# Replacements in a nanobody against a DUF2007 protein

The target is a DUF2007 domain-containing protein from Sphingobacterium.

Target sequence: MEKGWVKVATYTNELTSEMMKLLLEEQGIPAVLLNKQDSSLKFGRIELFVPEEDVVTAMNYINAENSDQIDED

Starting nanobody, numbered sequentially rather than by an antibody scheme: QLQLVESGGGLVQPGGSLRLSCEASGFVPGILGDAWYRQAPGKQRELVAFIVYGTLLLYADSVKGRFTISRDNAKNTVYLQMNSLRPEDTAIYYCAKINLDAPPGGIFYWGKGTPVTVSS

Here is the predicted structure of the unmutated complex.
Amino acid sequence: MEKGWVKVATYTNELTSEMMKLLLEEQGIPAVLLNKQDSSLKFGRIELFVPEEDVVTAMNYINAENSDQIDED
Amino acid sequence: QLQLVESGGGLVQPGGSLRLSCEASGFVPGILGDAWYRQAPGKQRELVAFIVYGTLLLYADSVKGRFTISRDNAKNTVYLQMNSLRPEDTAIYYCAKINLDAPPGGIFYWGKGTPVTVSS
């Protein structure tokens, strides 16, 4: 990955990863997905990267998306 | 399991300082981020300060130059030094630990929050 890009999330579902990428791009945040197939013991692994200067804003959107699903004890 | 306990919040006058602490106990593998978030009434929770991969320090624009995040590995504690506090900094402050490698979109582990009020 080029300098200045930071991994901010990991997905196993291609559609979910693409939806997050589009969400970030709608907000003016460049986003790159890297699909890293693991060995036969795991599903594929998709990593989401954003520029360092956008990490704080990106983490806000990622957290907001996840908070609908993080309501637990 | 991982438990996070914040402390150091309270009432402070504008221009004052507070130091928040987040002590972790227990264990969860794969933590790659240490963060402070805050949430004011009626607003979304927002990231304030973030240590990424233990070395890269990032801040929200609204707090740059005023807040400093740091970590004491020996005490398993993360700090937020807040200087030059303003009324708009009033919020409940949450520490978080983040496994950025856990699908989907990472796993966030939250403390219970410590309230900070900046008011005359």

Every structure and outcome here reflects how a prediction model sees the interface, and none comes from an experiment.

## Y53M

The first variant puts methionine in place of Y53, a binder CDR2 residue that hydrogen-bonds to the backbone of target K7.

The replacement is predicted to destabilize the complex, so the starting design remains the current lead. M53 finds no lasting partner, and binder D101 stops packing against target R45. The likely cost is the hydrogen bond, which methionine has no hydroxyl to supply.

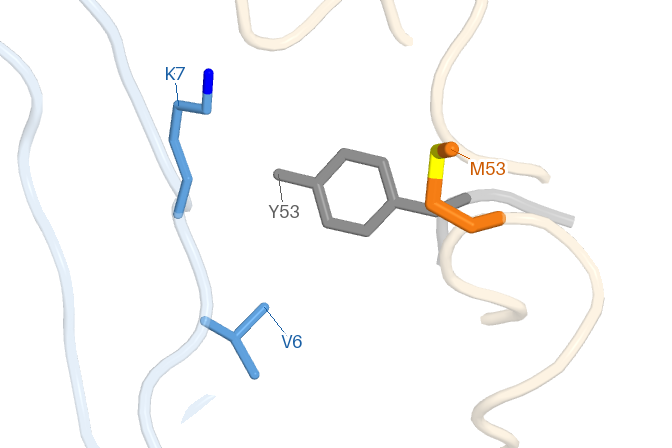
Y53M near target V6 and K7, with the old side chain gray, the new one orange and target residues blue. Dashes in these pictures mark polar contacts in a single prediction; the text counts only contacts that most of the models share.

## G106P and I107Y

Two CDR3 neighbors change together. G106 only grazes target T10 and N66, and I107 has no persistent contact with the target.

Together they are predicted to stabilize the complex greatly, and both enter the current lead. P106 rests against target A9 and I62, and its backbone hydrogen-bonds to N66, while Y107 stays unengaged. Binder G105 gives up its own bond to N66, and binder Y37 and P104 lose their packing against target N63 and Y11, respectively. Proline plausibly helps by covering a nonpolar patch and stiffening the loop, though this variant cannot separate the two replacements.

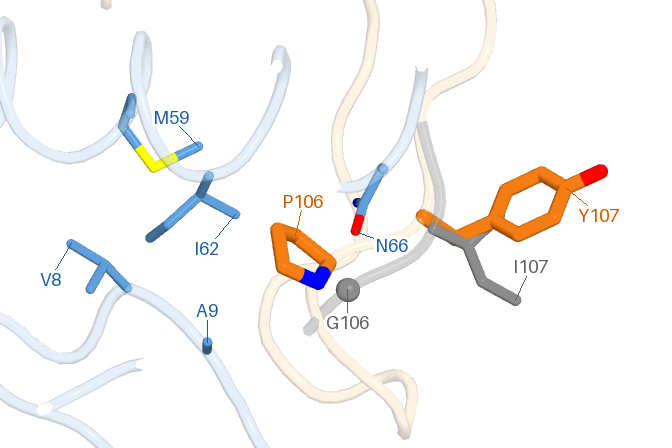
G106P and I107Y, with target V8, A9, M59, I62 and N66.

## Y59L

Leucine replaces Y59 of the binder's CDR2, which lies just within reach of target V56.

This variant is predicted to destabilize the complex strongly and is dropped. L59 meets V56 just as lightly, while binder Y37 gains contact with target N63 and binder D101 a hydrogen bond to target T10. These contacts do not explain the loss; the tyrosine may support the nanobody's own structure.

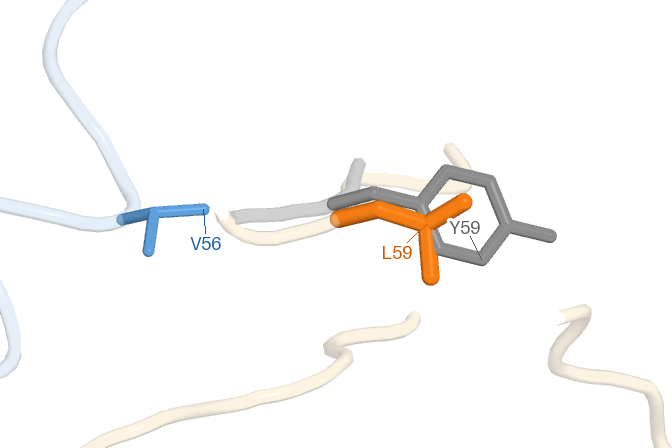
Y59L beside target V56.

## P106E

Binder P106, which sits against target A9 and I62 and bonds to N66 through its backbone, becomes glutamate.

The change is predicted to destabilize the complex severely, so proline stays. The model cannot place this variant reliably, leaving no new contacts to interpret. A flexible, charged side chain probably suits the nonpolar patch poorly.

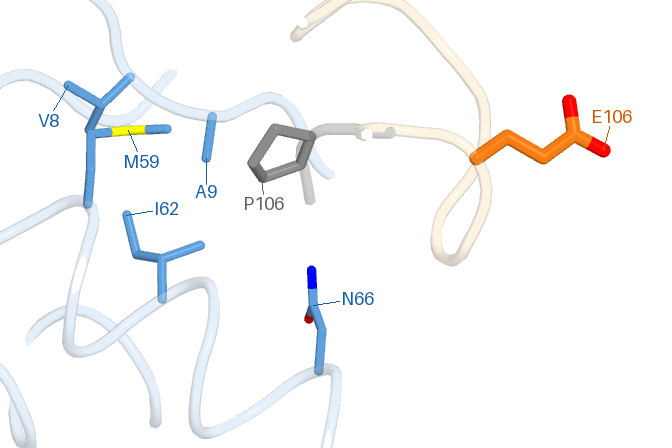
P106E laid onto the earlier design's pose, with target V8, A9, M59, I62 and N66.

## I98L and P106W

In CDR3, I98 lies against target M59 and becomes leucine, while P106, over target A9 and I62, becomes tryptophan.

The pair is predicted to destabilize the complex greatly, and neither is kept. No trustworthy binding arrangement emerges. Tryptophan may be too bulky for the site, or leucine's different branching may fit M59 less well, but their effects cannot be told apart.

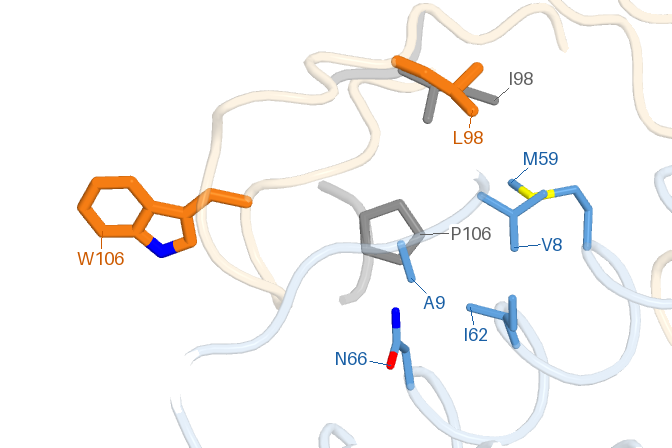
P106W and I98L laid onto the earlier design's pose, with target V8, A9, M59, I62 and N66.

## P104Y

Tyrosine takes the place of P104, a CDR3 residue that brushes target T10 and Y11.

This replacement is predicted to stabilize the complex and joins the current lead. Y104 itself only skims target T10, Y11 and T12. The clearer change is next door, where binder P103 trades its packing against Y11 and T12 for a backbone-to-backbone hydrogen bond with T12. Removing proline's constraint at 104 probably lets the loop align better with the target's main chain.

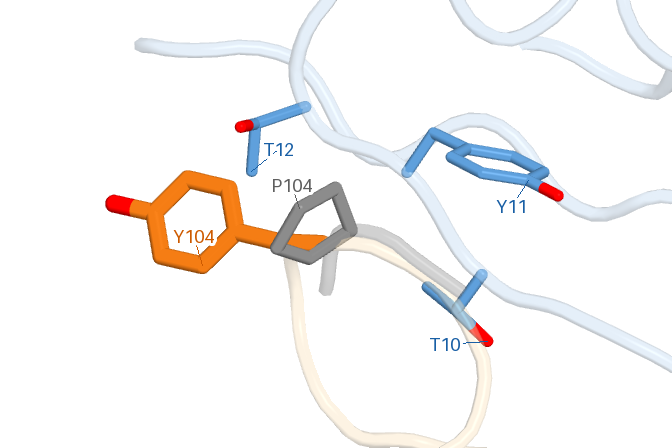
P104Y, with target T10, Y11 and T12.

## P106G and F108K

This variant returns P106 to glycine and turns F108, also in CDR3, into lysine. The proline covers target A9 and I62, and the phenylalanine leans on M59 and N63 in the target's helix.

The combination is predicted to destabilize the complex sharply, leaving the current lead unchanged. The binder's position on the target becomes uncertain. Both replacements remove a nonpolar ring from the interface, and one adds a charge, so either could be responsible.

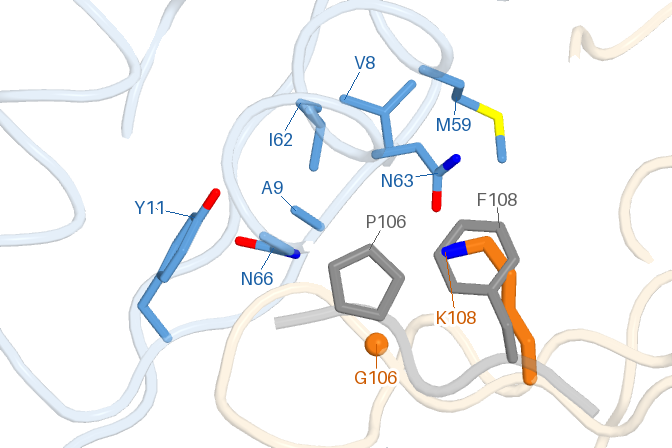
P106G and F108K, with target V8, A9, Y11, M59, I62, N63 and N66.

## G105Q and P106G

Here CDR3 residue G105 becomes glutamine and P106 becomes glycine. G105 hydrogen-bonds to the backbone of target T10, beside the proline's contact with A9 and I62.

These replacements are predicted to destabilize the complex greatly and are discarded. Neither new residue keeps a steady hold on the target. The main-chain bonds from binder L100 to target T10 and from binder P103 to target T12 also vanish, as does the packing that binder Y53 makes against target K7 in the current lead. The loop seems to slip out of alignment, although neither replacement can be blamed alone.

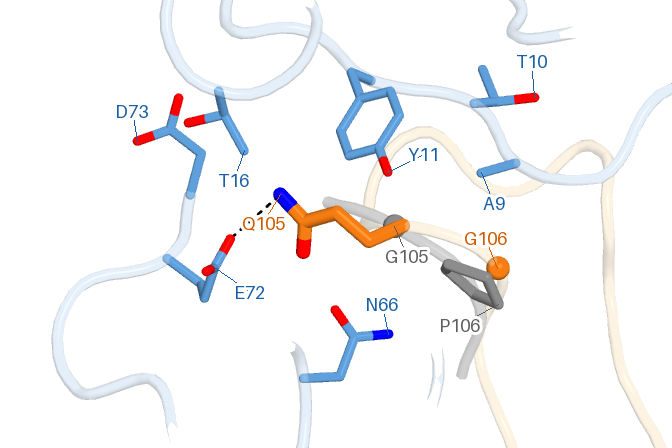
P106G and G105Q, with target residues including A9, T10, Y11 and N66.

## D101I

D101 in CDR3 forms salt bridges with target K7 and R45. Isoleucine replaces it.

By itself, this change is predicted to destabilize the complex strongly, and aspartate is retained. I101 settles against target T10 and binder Y37 reaches target N63, but the salt bridges disappear, along with a hydrogen bond from the backbone of binder L100 to T10. Nonpolar contact apparently cannot make up for a negative charge beside these basic residues.

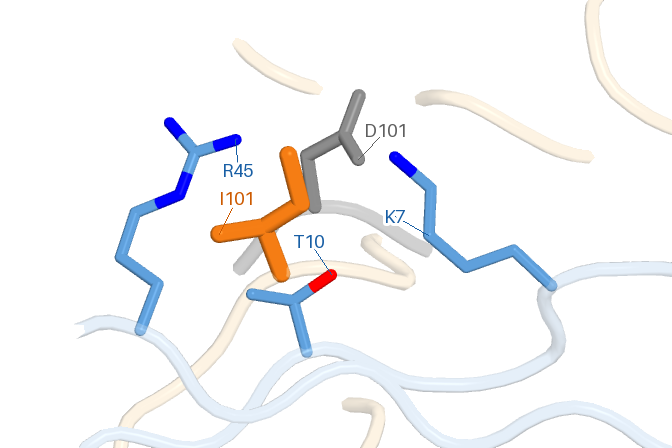
D101I, with target K7, T10 and R45.

## L58Y

The CDR2 residue L58, which nestles against target E52 and V55, becomes tyrosine.

The variant is predicted to destabilize the complex and is set aside. Y58 keeps the same partners, and binder Y37 gains contact with target N63. However, binder L56 loses its packing against target E52, and binder L100 against target M59. The larger ring may nudge the binder away from its close fit along the helix.

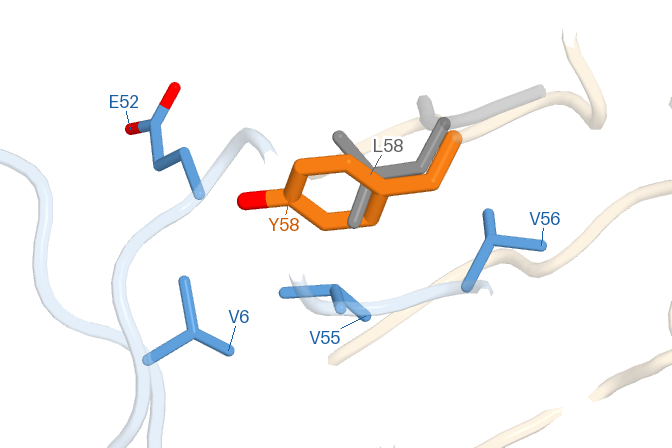
L58Y, with target V6, E52, V55 and V56.

## G105L and F108L

Leucine goes into two CDR3 positions: G105, which pairs with the backbone of target T10, and F108, which covers target M59 and N63.

The double replacement is predicted to destabilize the complex severely, so the current lead stands. L105 has no stable contact, and L108 reaches N63 but no longer M59. Binder L100 and P103 lose their main-chain bonds to the target, with P103 lying against T10, Y11 and T12 instead, and binder Y53 leaves target K7.

Both variants that give position 105 a side chain lose the same backbone bonds. That suggests a need for glycine's small size or flexibility, although each variant carries a second replacement.

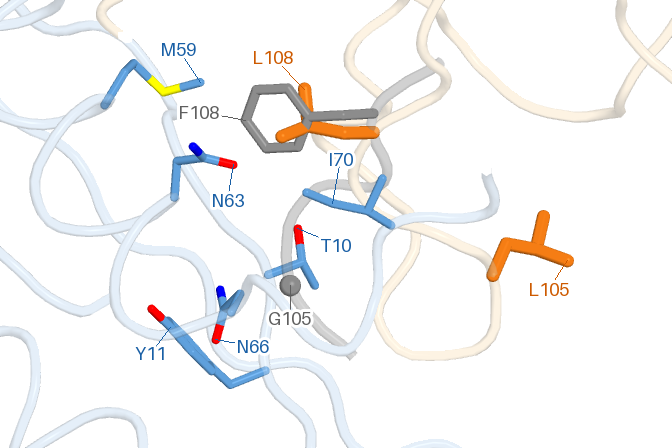
F108L and G105L, with target T10, Y11, M59, N63, N66 and I70.

## P106E in the presence of Y104

Glutamate again replaces binder P106, now in a loop that carries Y104. The proline still contacts target A9 and I62.

Once more it is predicted to destabilize the complex greatly and is rejected. E106 makes no consistent contact, and binder P103 loses its bond to target T12, though the backbone of binder D101 gains one to target R45. Because it changes alone, this replacement shows that position 106 matters to the prediction, probably through both packing and loop shape.

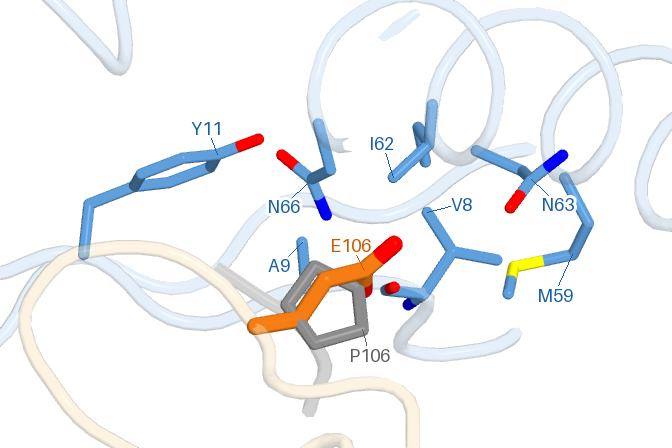
P106E, with target V8, A9, Y11, M59, I62, N63 and N66.

## L56K and A102H

L56 in CDR2, which rests on target E52, becomes lysine. A102 in CDR3, in faint contact with target T10, becomes histidine.

Taken together, they are predicted to destabilize the complex, and neither is carried forward. K56 still lies against E52 and adds a salt bridge to it, H102 remains marginal, and binder D101 gains a hydrogen bond to T10. The contacts alone do not account for the result. An exposed salt bridge often yields little because both charges are already well hydrated, and the histidine may have a cost of its own.

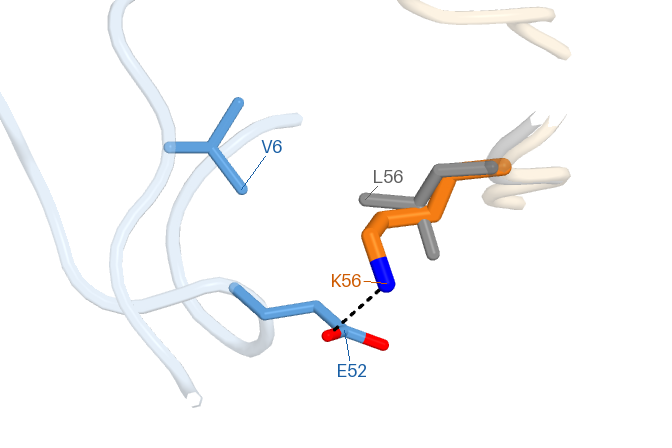
L56K, with target V6 and E52.

## Y104I

Isoleucine replaces binder Y104, which only skims target T10, Y11 and T12.

The change is predicted to leave the complex about as stable as before, and the current lead keeps tyrosine. I104 makes the same glancing contacts. Since aromatic and branched side chains serve about equally, the earlier gain here probably comes from removing proline.

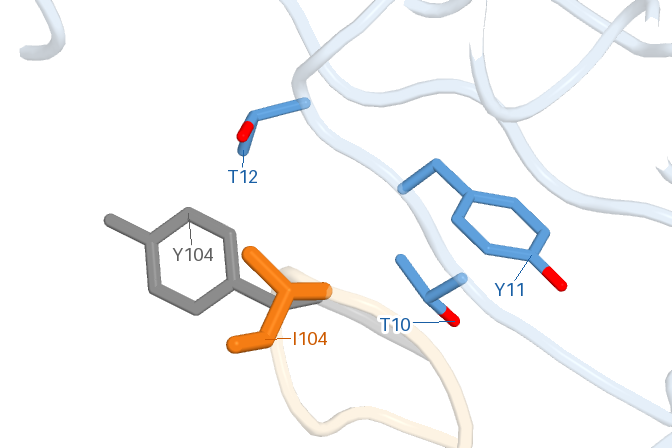
Y104I, with target T10, Y11 and T12.

## Y104P and P106L

Binder Y104, at the fringe of target T10, Y11 and T12, reverts to proline. P106, on target A9 and I62, becomes leucine.

This variant is predicted to destabilize the complex strongly and is not adopted. P104 grazes target T10, Y11 and N66. L106 contacts M59 and I62 and bonds to N66 through its backbone, but misses A9. Binder P103 swaps its bond to target T12 for packing, while binder Y53 and L100 lose their contacts with target K7 and M59, respectively.

Restoring P104 undoes an earlier gain, so leucine's share of the loss is unclear. The placement of proline within the loop seems to matter more than nonpolar character alone.

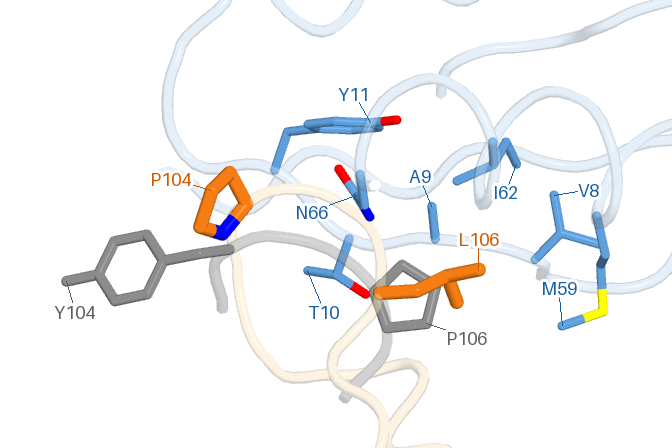
P106L and Y104P, with target V8, A9, T10, Y11, M59, I62 and N66.

## Y59W and I98W

Tryptophan replaces both Y59 in CDR2, which lightly meets target V56, and I98 in CDR3, which presses against target M59.

The two are predicted to destabilize the complex greatly, and the current lead is retained. The model finds no dependable placement for the binder. Crowding near target M59 is one possible cause, and disturbance of the nanobody around its own position 59 is another.

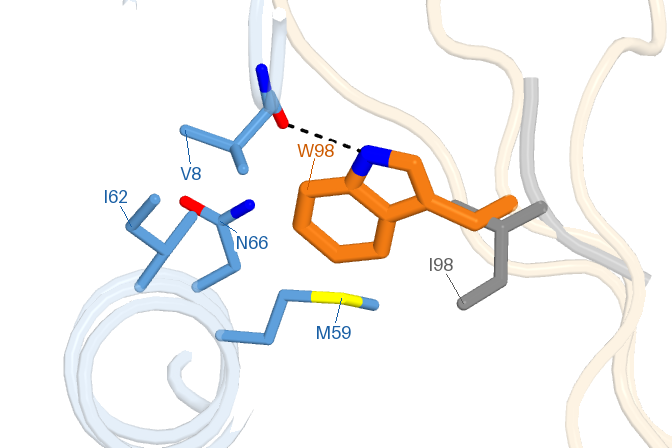
I98W, with target V8, M59, I62 and N66.

## The design with P104Y, G106P and I107Y

The best design overall carries P104Y, G106P and I107Y. Together they are predicted to stabilize the complex greatly relative to the start, although confidence in the modelled interface is only moderate.

Final sequence: QLQLVESGGGLVQPGGSLRLSCEASGFVPGILGDAWYRQAPGKQRELVAFIVYGTLLLYADSVKGRFTISRDNAKNTVYLQMNSLRPEDTAIYYCAKINLDAPYGPYFYWGKGTPVTVSS

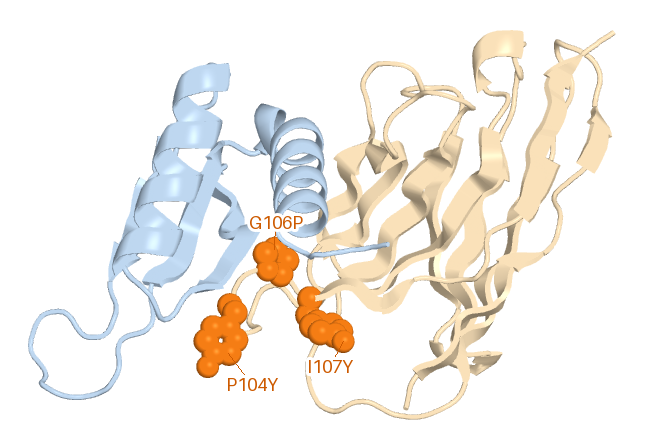
The whole final complex, with the target pale blue, the binder pale orange and side chains that differ from the start as orange spheres.

## What this target wants from a binder

The predictions favor a CDR3 that pairs with the target's backbone, with binder L100 and G105 bonding to target T10 and binder P103 to target T12. That arrangement does best with glycine at 105, proline at 106 over target A9 and I62, and tyrosine or isoleucine in place of proline at 104. Position 101 favors aspartate's negative charge, facing target K7 and R45. Binder Y107 has no demonstrated role of its own.

Along the target's helix, the modelled interface is largely nonpolar. Binder L47, F50, I98, L100 and F108 surround target M59, binder F108 and W110 meet target N63, and binder L56 and L58 lie against target E52. Of these, only position 58 is varied alone, and it favors leucine over tyrosine. Nearby, the predictions favor keeping tyrosine at binder positions 53 and 59.

The clearest things to avoid are glutamate at 106, loss of the charge at 101 and leucine at 59. Paired replacements also argue, less directly, against a side chain at 105, extra bulk at 98 or 106, and loss of the aromatic ring at 108.